The target is an acyl carrier protein from Rhizobiaceae: MEISGLPSRDASHQERTPIGNSRAEVAGRVREIIIEQLGVDAALAVDDASIVEDLGADSLELAQIVMMIEDEFDVEIPEEAADAITTVGTAIDFVVASTAKS

The starting binder is a nanobody (VHH): EVQLVESGGGLVQPGGSLRLSCAASGSVFSDNSMAWYRQAPGKGRELVAGISSRGRTNYADSVKGRFTISRDNAKNTLYLQMNSLRPEDTAVYYCAFYGRDERLGRYVEYWGQGTLVTVSS

The site is largely helical. Its nonpolar target residues, including I33, L60, A63, M67 and M68, lie among many acidic ones, including E32, E36, E70, D71, E72 and D74. Numbering is sequential along each chain and follows no antibody scheme. All structures and outcomes are computed predictions, and none has been tested experimentally.

If Y98D is introduced into the binder's CDR3, the predicted verdict for binding is essentially no change. Neither tyrosine nor aspartate gives a reliable pose, so contacts cannot be compared. The starting design is kept.

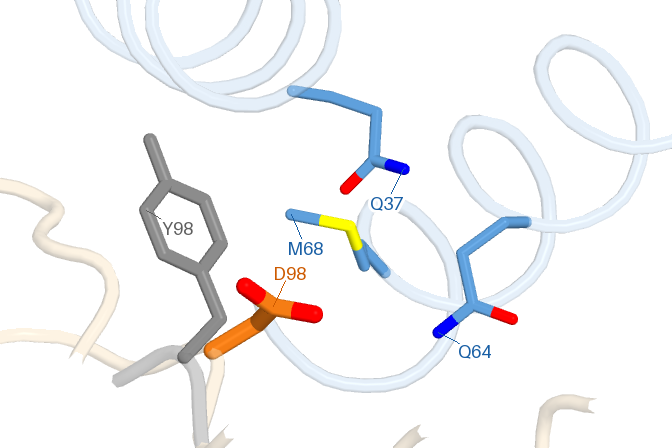
Y98D near target Q37, Q64 and M68 (blue), with the old side chain gray, the new one orange and the old binder laid onto the new pose. Only one of the repeated predictions is pictured each time, with dashes for its possible hydrogen bonds; only those that persist from model to model count as bonds in the text.

Relative to the starting design, S33G in CDR1 with Y98I weakens the predicted association with the target. Both replacements remove a hydroxyl and reduce bulk, but the candidate's placement remains uncertain and no contacts explain the decline.

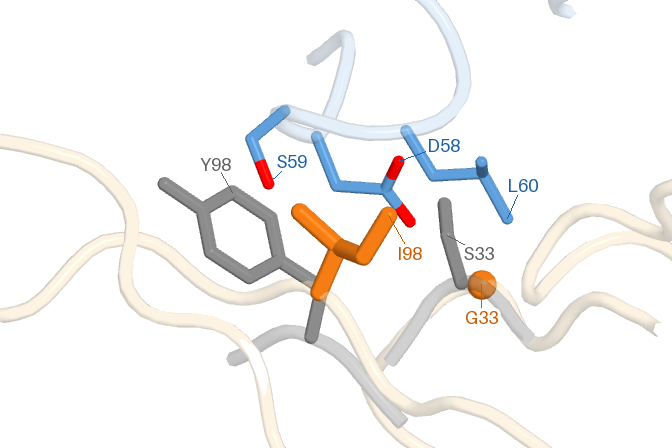
S33G and Y98I near target D58, S59 and L60, with the old binder laid onto the new pose.

For Y98I with E109M, both in CDR3, predicted binding is far higher. A well-defined pose emerges, with I98 resting against target E36, Q37 and M68, and M109 grazing target E36 and Q37. A compact nonpolar side chain and one less negative charge plausibly suit this acidic surface, though neither replacement is tested alone. This candidate becomes the best design so far.

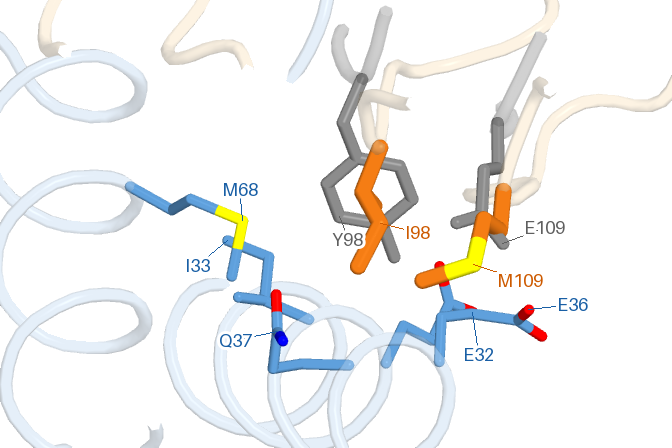
Y98I and E109M with target E32, I33, E36, Q37 and M68.

The modelled grip of the R56Y candidate on the target loosens sharply. In CDR2, R56 lies against target M67 and forms a salt bridge with target E70. Tyrosine cannot supply that charge pairing, which may be why the candidate has no dependable pose.

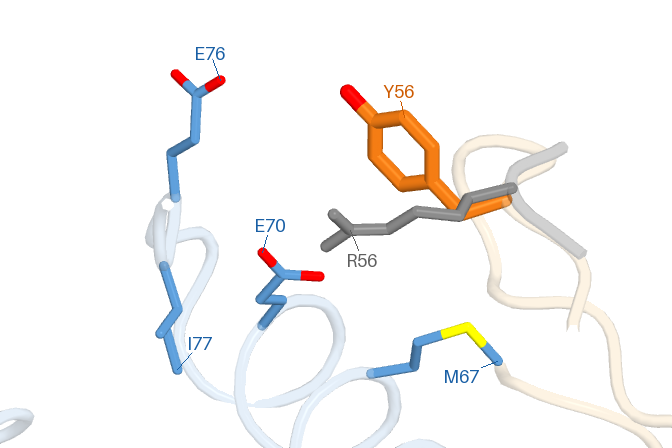
R56Y laid onto the earlier pose, with target M67, E70, E76 and I77.

For predicted binding, D31T in CDR1 is beneficial. Both residues only brush target D71, so no new contact explains the gain, although removing a carboxylate near that aspartate may ease repulsion. D31T is carried forward.

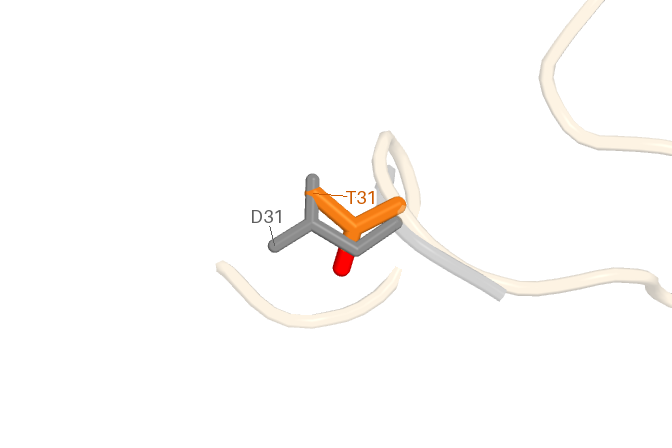
D31T, with no target residue close enough to be drawn.

If N58F is introduced into CDR2, the expected verdict is severe impairment. N58 sits against target A63, whereas the ring reaches target L60, Q64 and M67. Meanwhile, binder S33, L47 and R56 lose their packing with target M68, E61 and M67, respectively, suggesting that the ring fits only at their expense.

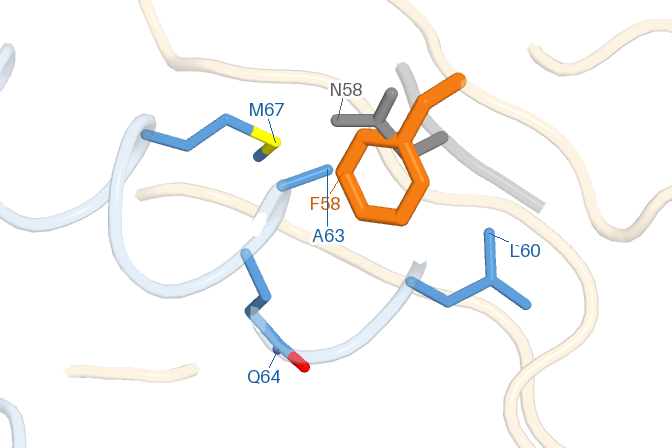
N58F with target L60, A63, Q64 and M67.

Relative to the best design so far, S33E with A35L in CDR1 greatly weakens the predicted association. S33 hydrogen-bonds to target D71 and the M67 backbone and packs against target M68, while A35 skims target Q64. The candidate cannot be placed reliably, possibly because of charge repulsion, added bulk or both.

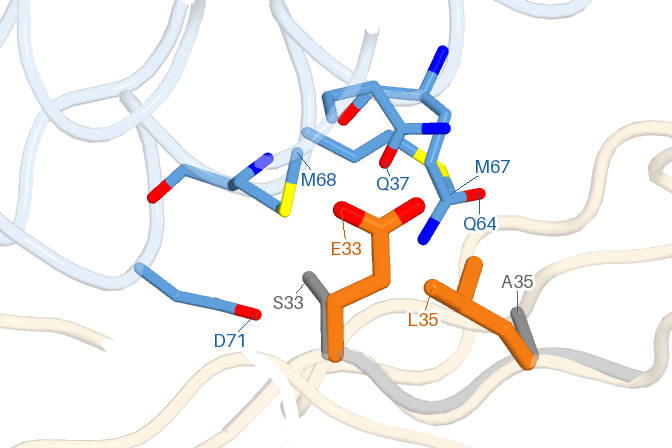
S33E and A35L laid onto the earlier pose, with target Q64, M67, M68 and D71.

For Y107F with M109Q in CDR3, computed binding is much lower. F107 packs against target E32, I33, E36 and M68 but lacks the tyrosine's hydrogen bond to target E72. Q109 gains hydrogen bonds to target E36, and binder R100 pairs with target E72 while nearing the like-charged target R29. Binder S33 loses its links to target M67 and M68, and I98 its packing with target E36. The losses appear to outweigh the gains, but cannot be assigned to either replacement.

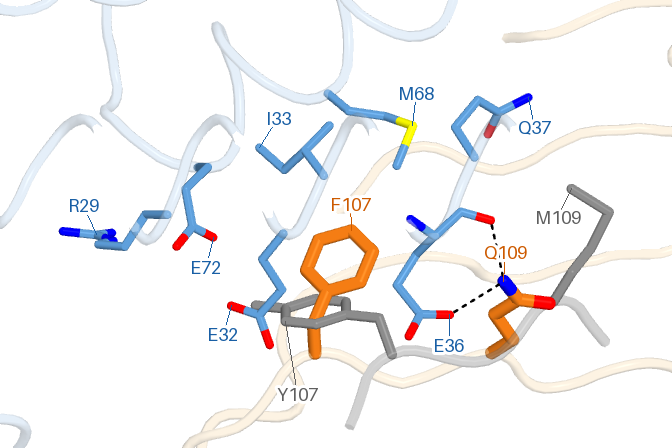
Y107F and M109Q with target R29, E32, I33, E36, M68 and E72.

The predicted grip of the R54S candidate loosens. R54 in CDR2 forms a salt bridge with target D74, whereas serine makes no lasting contact, probably because it is too short and carries no charge.

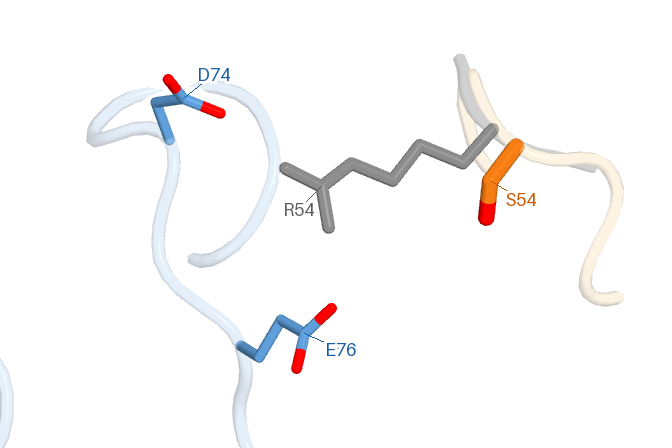
R54S with target D74 and E76.

For modelled binding, G50N with N58V in CDR2 is highly detrimental. N50 presses on target Q64 and M67, which glycine only grazes, and V58 adds target L60 and M67 to the existing A63 contact. The pose shifts, and binder Y37 gains a hydrogen bond to target Q64. However, binder S33 loses its links to target M67 and M68, and R106 its salt bridge to target E36. Extra local packing again seems to displace contacts elsewhere.

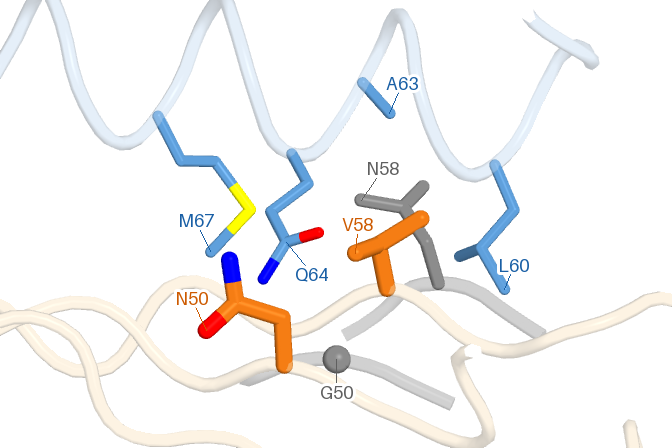
G50N and N58V with target L60, A63, Q64 and M67.

If R106F and M109K are introduced into CDR3, the predicted verdict is major impairment. The pair removes the arginine that bridges to target E36 and puts lysine where methionine lightly meets target E36 and Q37. Net charge is preserved, yet no reliable pose remains, and the cause is unresolved.

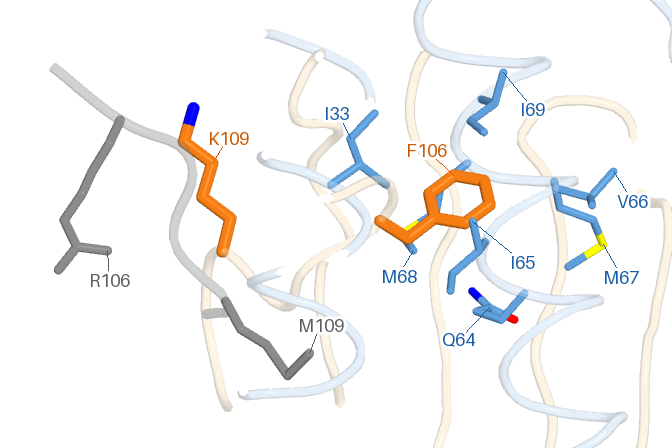
R106F and M109K laid onto the earlier pose, with target I33 and Q64 through I69.

Relative to the best design so far, S33D with V108I greatly weakens the computed association. In CDR3, either residue at 108 only brushes target E36. D33 loses the serine's hydrogen bonds and sets a negative charge beside target D71, a plausible penalty, though not an isolated one. Binder R56 also loses its packing with target M67, R106 loses its bridge to target E36, and R100 approaches target R29.

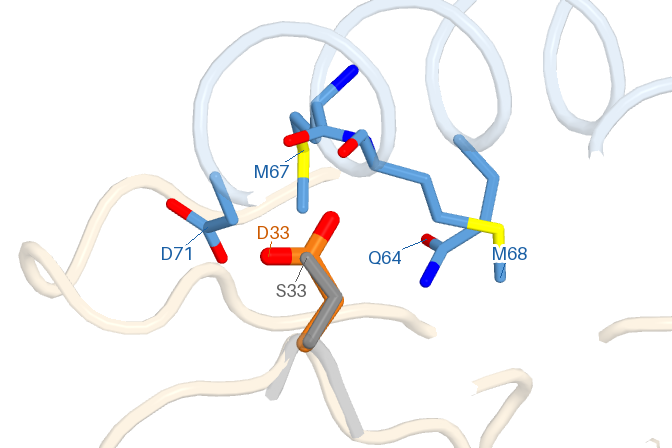
S33D with target Q64, M67, M68 and D71.

For V108R, predicted binding is lower. Arginine, like valine, makes only glancing contact with target E36 and forms no salt bridge. The contacts do not explain the decline.

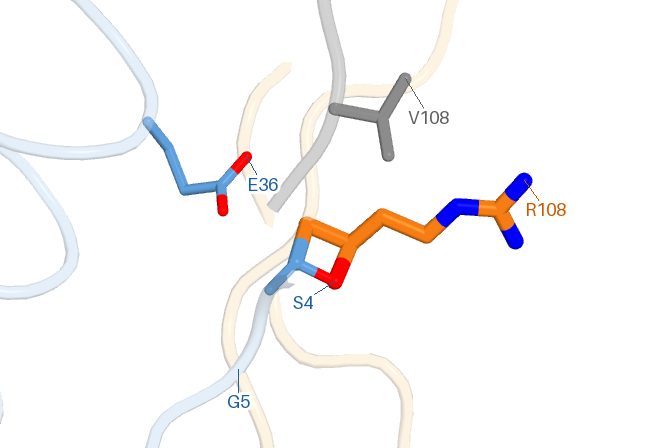
V108R with target S4, G5 and E36.

The expected grip of the I51Y candidate loosens markedly. This CDR2 position stays marginal to target Q64 and M67, but binder S33 loses its hydrogen bonds to target M67 and D71, and R100 nears target R29. The larger ring may disturb the neighbouring loops, at a cost that new packing by binder R54 and N58 does not repay.

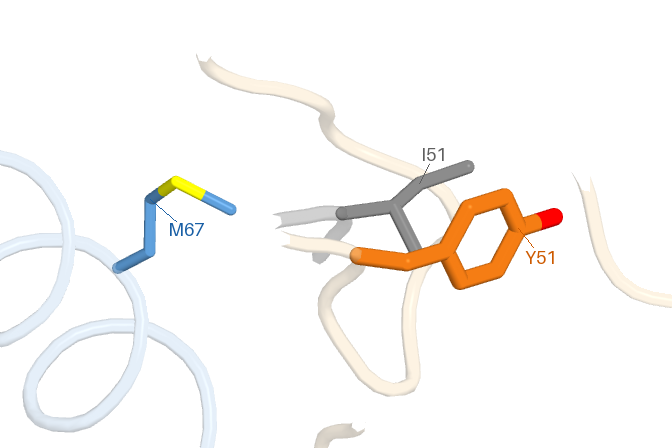
I51Y with target M67.

For predicted binding, G50Y with M109N is strongly detrimental. G50 lies lightly against target Q64 and M67, as M109 does against target E36 and Q37. A ring may not fit in place of glycine, but the candidate yields no trustworthy pose and the two effects cannot be separated.

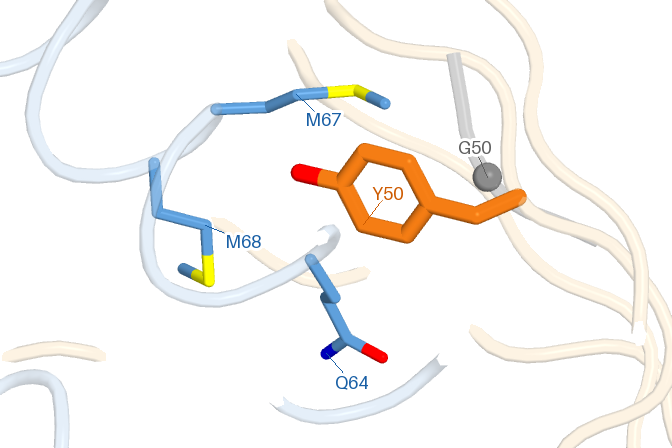
G50Y with target Q64, M67 and M68.

If S33T is introduced, the predicted verdict is a large improvement. Threonine keeps the hydrogen bonds to target D71 and the M67 backbone, along with the M68 contact, and adds packing against M67, probably through its extra methyl group. Binder M109 now settles against target E36, although R106 loses its salt bridge there. S33T is carried forward.

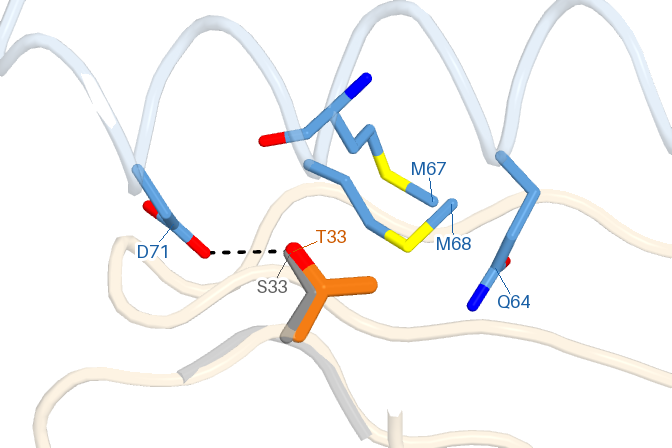
S33T with target Q64, M67, M68 and D71.

Relative to the best design so far, N32R in CDR1 leaves the predicted association about the same. A faint contact with target D71 gives way to a salt bridge with target E72, whose benefit may be offset by the cost of desolvating and ordering arginine. The replacement is not kept.

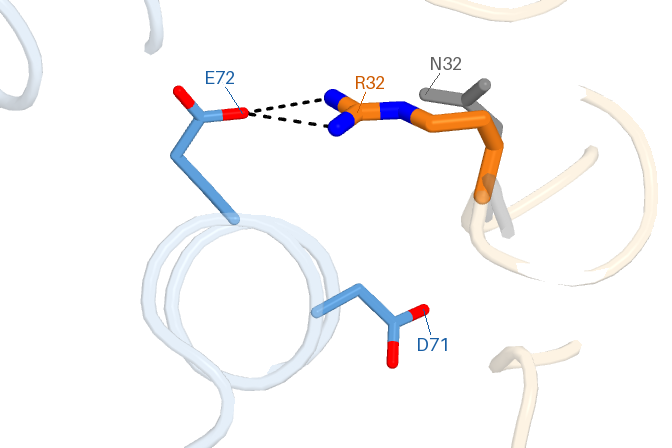
N32R with target D71 and E72.

For I98D, modelled binding is far lower. Aspartate retains the contact with target M68 but gives up those with target E36 and Q37. Binder Y107 trades packing with target R29 for M68, L47 leaves target E61, and M109 loses a backbone hydrogen bond to target E36. A carboxylate probably fits poorly between a methionine and a glutamate.

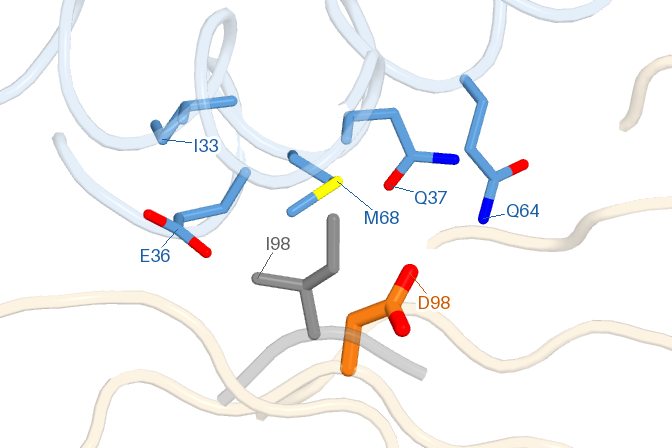
I98D with target I33, E36, Q37, Q64 and M68.

The predicted grip of the T33V candidate loosens greatly. Valine packs against target Q64, M67 and M68 but makes none of threonine's hydrogen bonds. The pose shifts: binder R54 and R100 find new partners, while R56 loses its bond to the target I77 backbone and I98 leaves target E36 and Q37. Because valine and threonine are similar in shape, the hydroxyl is the likely deciding feature.

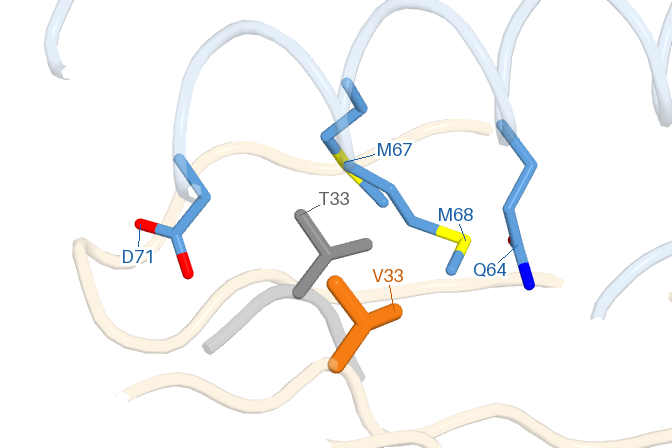
T33V with target Q64, M67, M68 and D71.

The best design overall carries D31T, S33T, Y98I and E109M, and is predicted to bind far better than the start, with a confidently modelled interface: EVQLVESGGGLVQPGGSLRLSCAASGSVFSTNTMAWYRQAPGKGRELVAGISSRGRTNYADSVKGRFTISRDNAKNTLYLQMNSLRPEDTAVYYCAFIGRDERLGRYVMYWGQGTLVTVSS

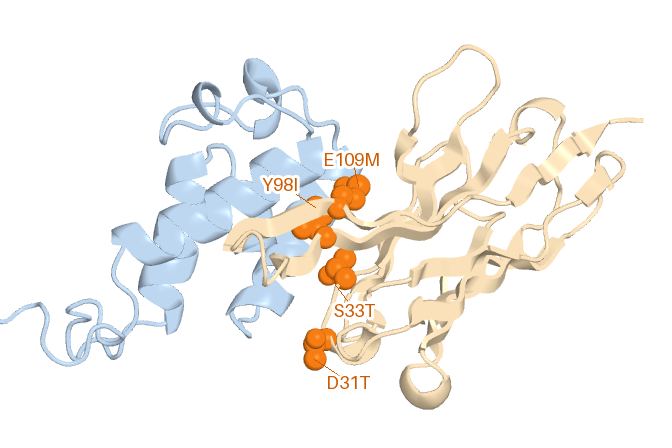
The whole final complex, with the target pale blue, the binder pale orange and the side chains that differ from the start as orange spheres.

The predictions favor compact packing around target M67 and M68, surrounded by hydrogen bonds and well-placed positive charges. Binder position 33 is best served by a small hydroxyl-bearing side chain, threonine above serine. Position 98 suits a nonpolar isoleucine, accompanied by methionine at 109, and position 31 prefers neutral threonine to aspartate. Arginines are favored at 54, pairing with target D71 and D74, and at 56, pairing with target E70. Binder Y107 packs across target R29, E32 and I33 and hydrogen-bonds to target E72. Binder S52 and S53 and framework Y37 and L47 also contribute contacts, though no alternatives are tested there.

The predictions disfavor acidic residues at binder positions 33 and 98, loss of the hydroxyl at 33, and aromatic replacements at 51, 56 and 58. Enlarging G50 also looks risky, although it occurs only in paired replacements. Despite the target's acidity, added positive charge is not enough by itself: arginine brings no predicted gain at 32 and a loss at 108. New contacts appear to help most when the hydrogen bonds and packing of binder residue 33 stay intact.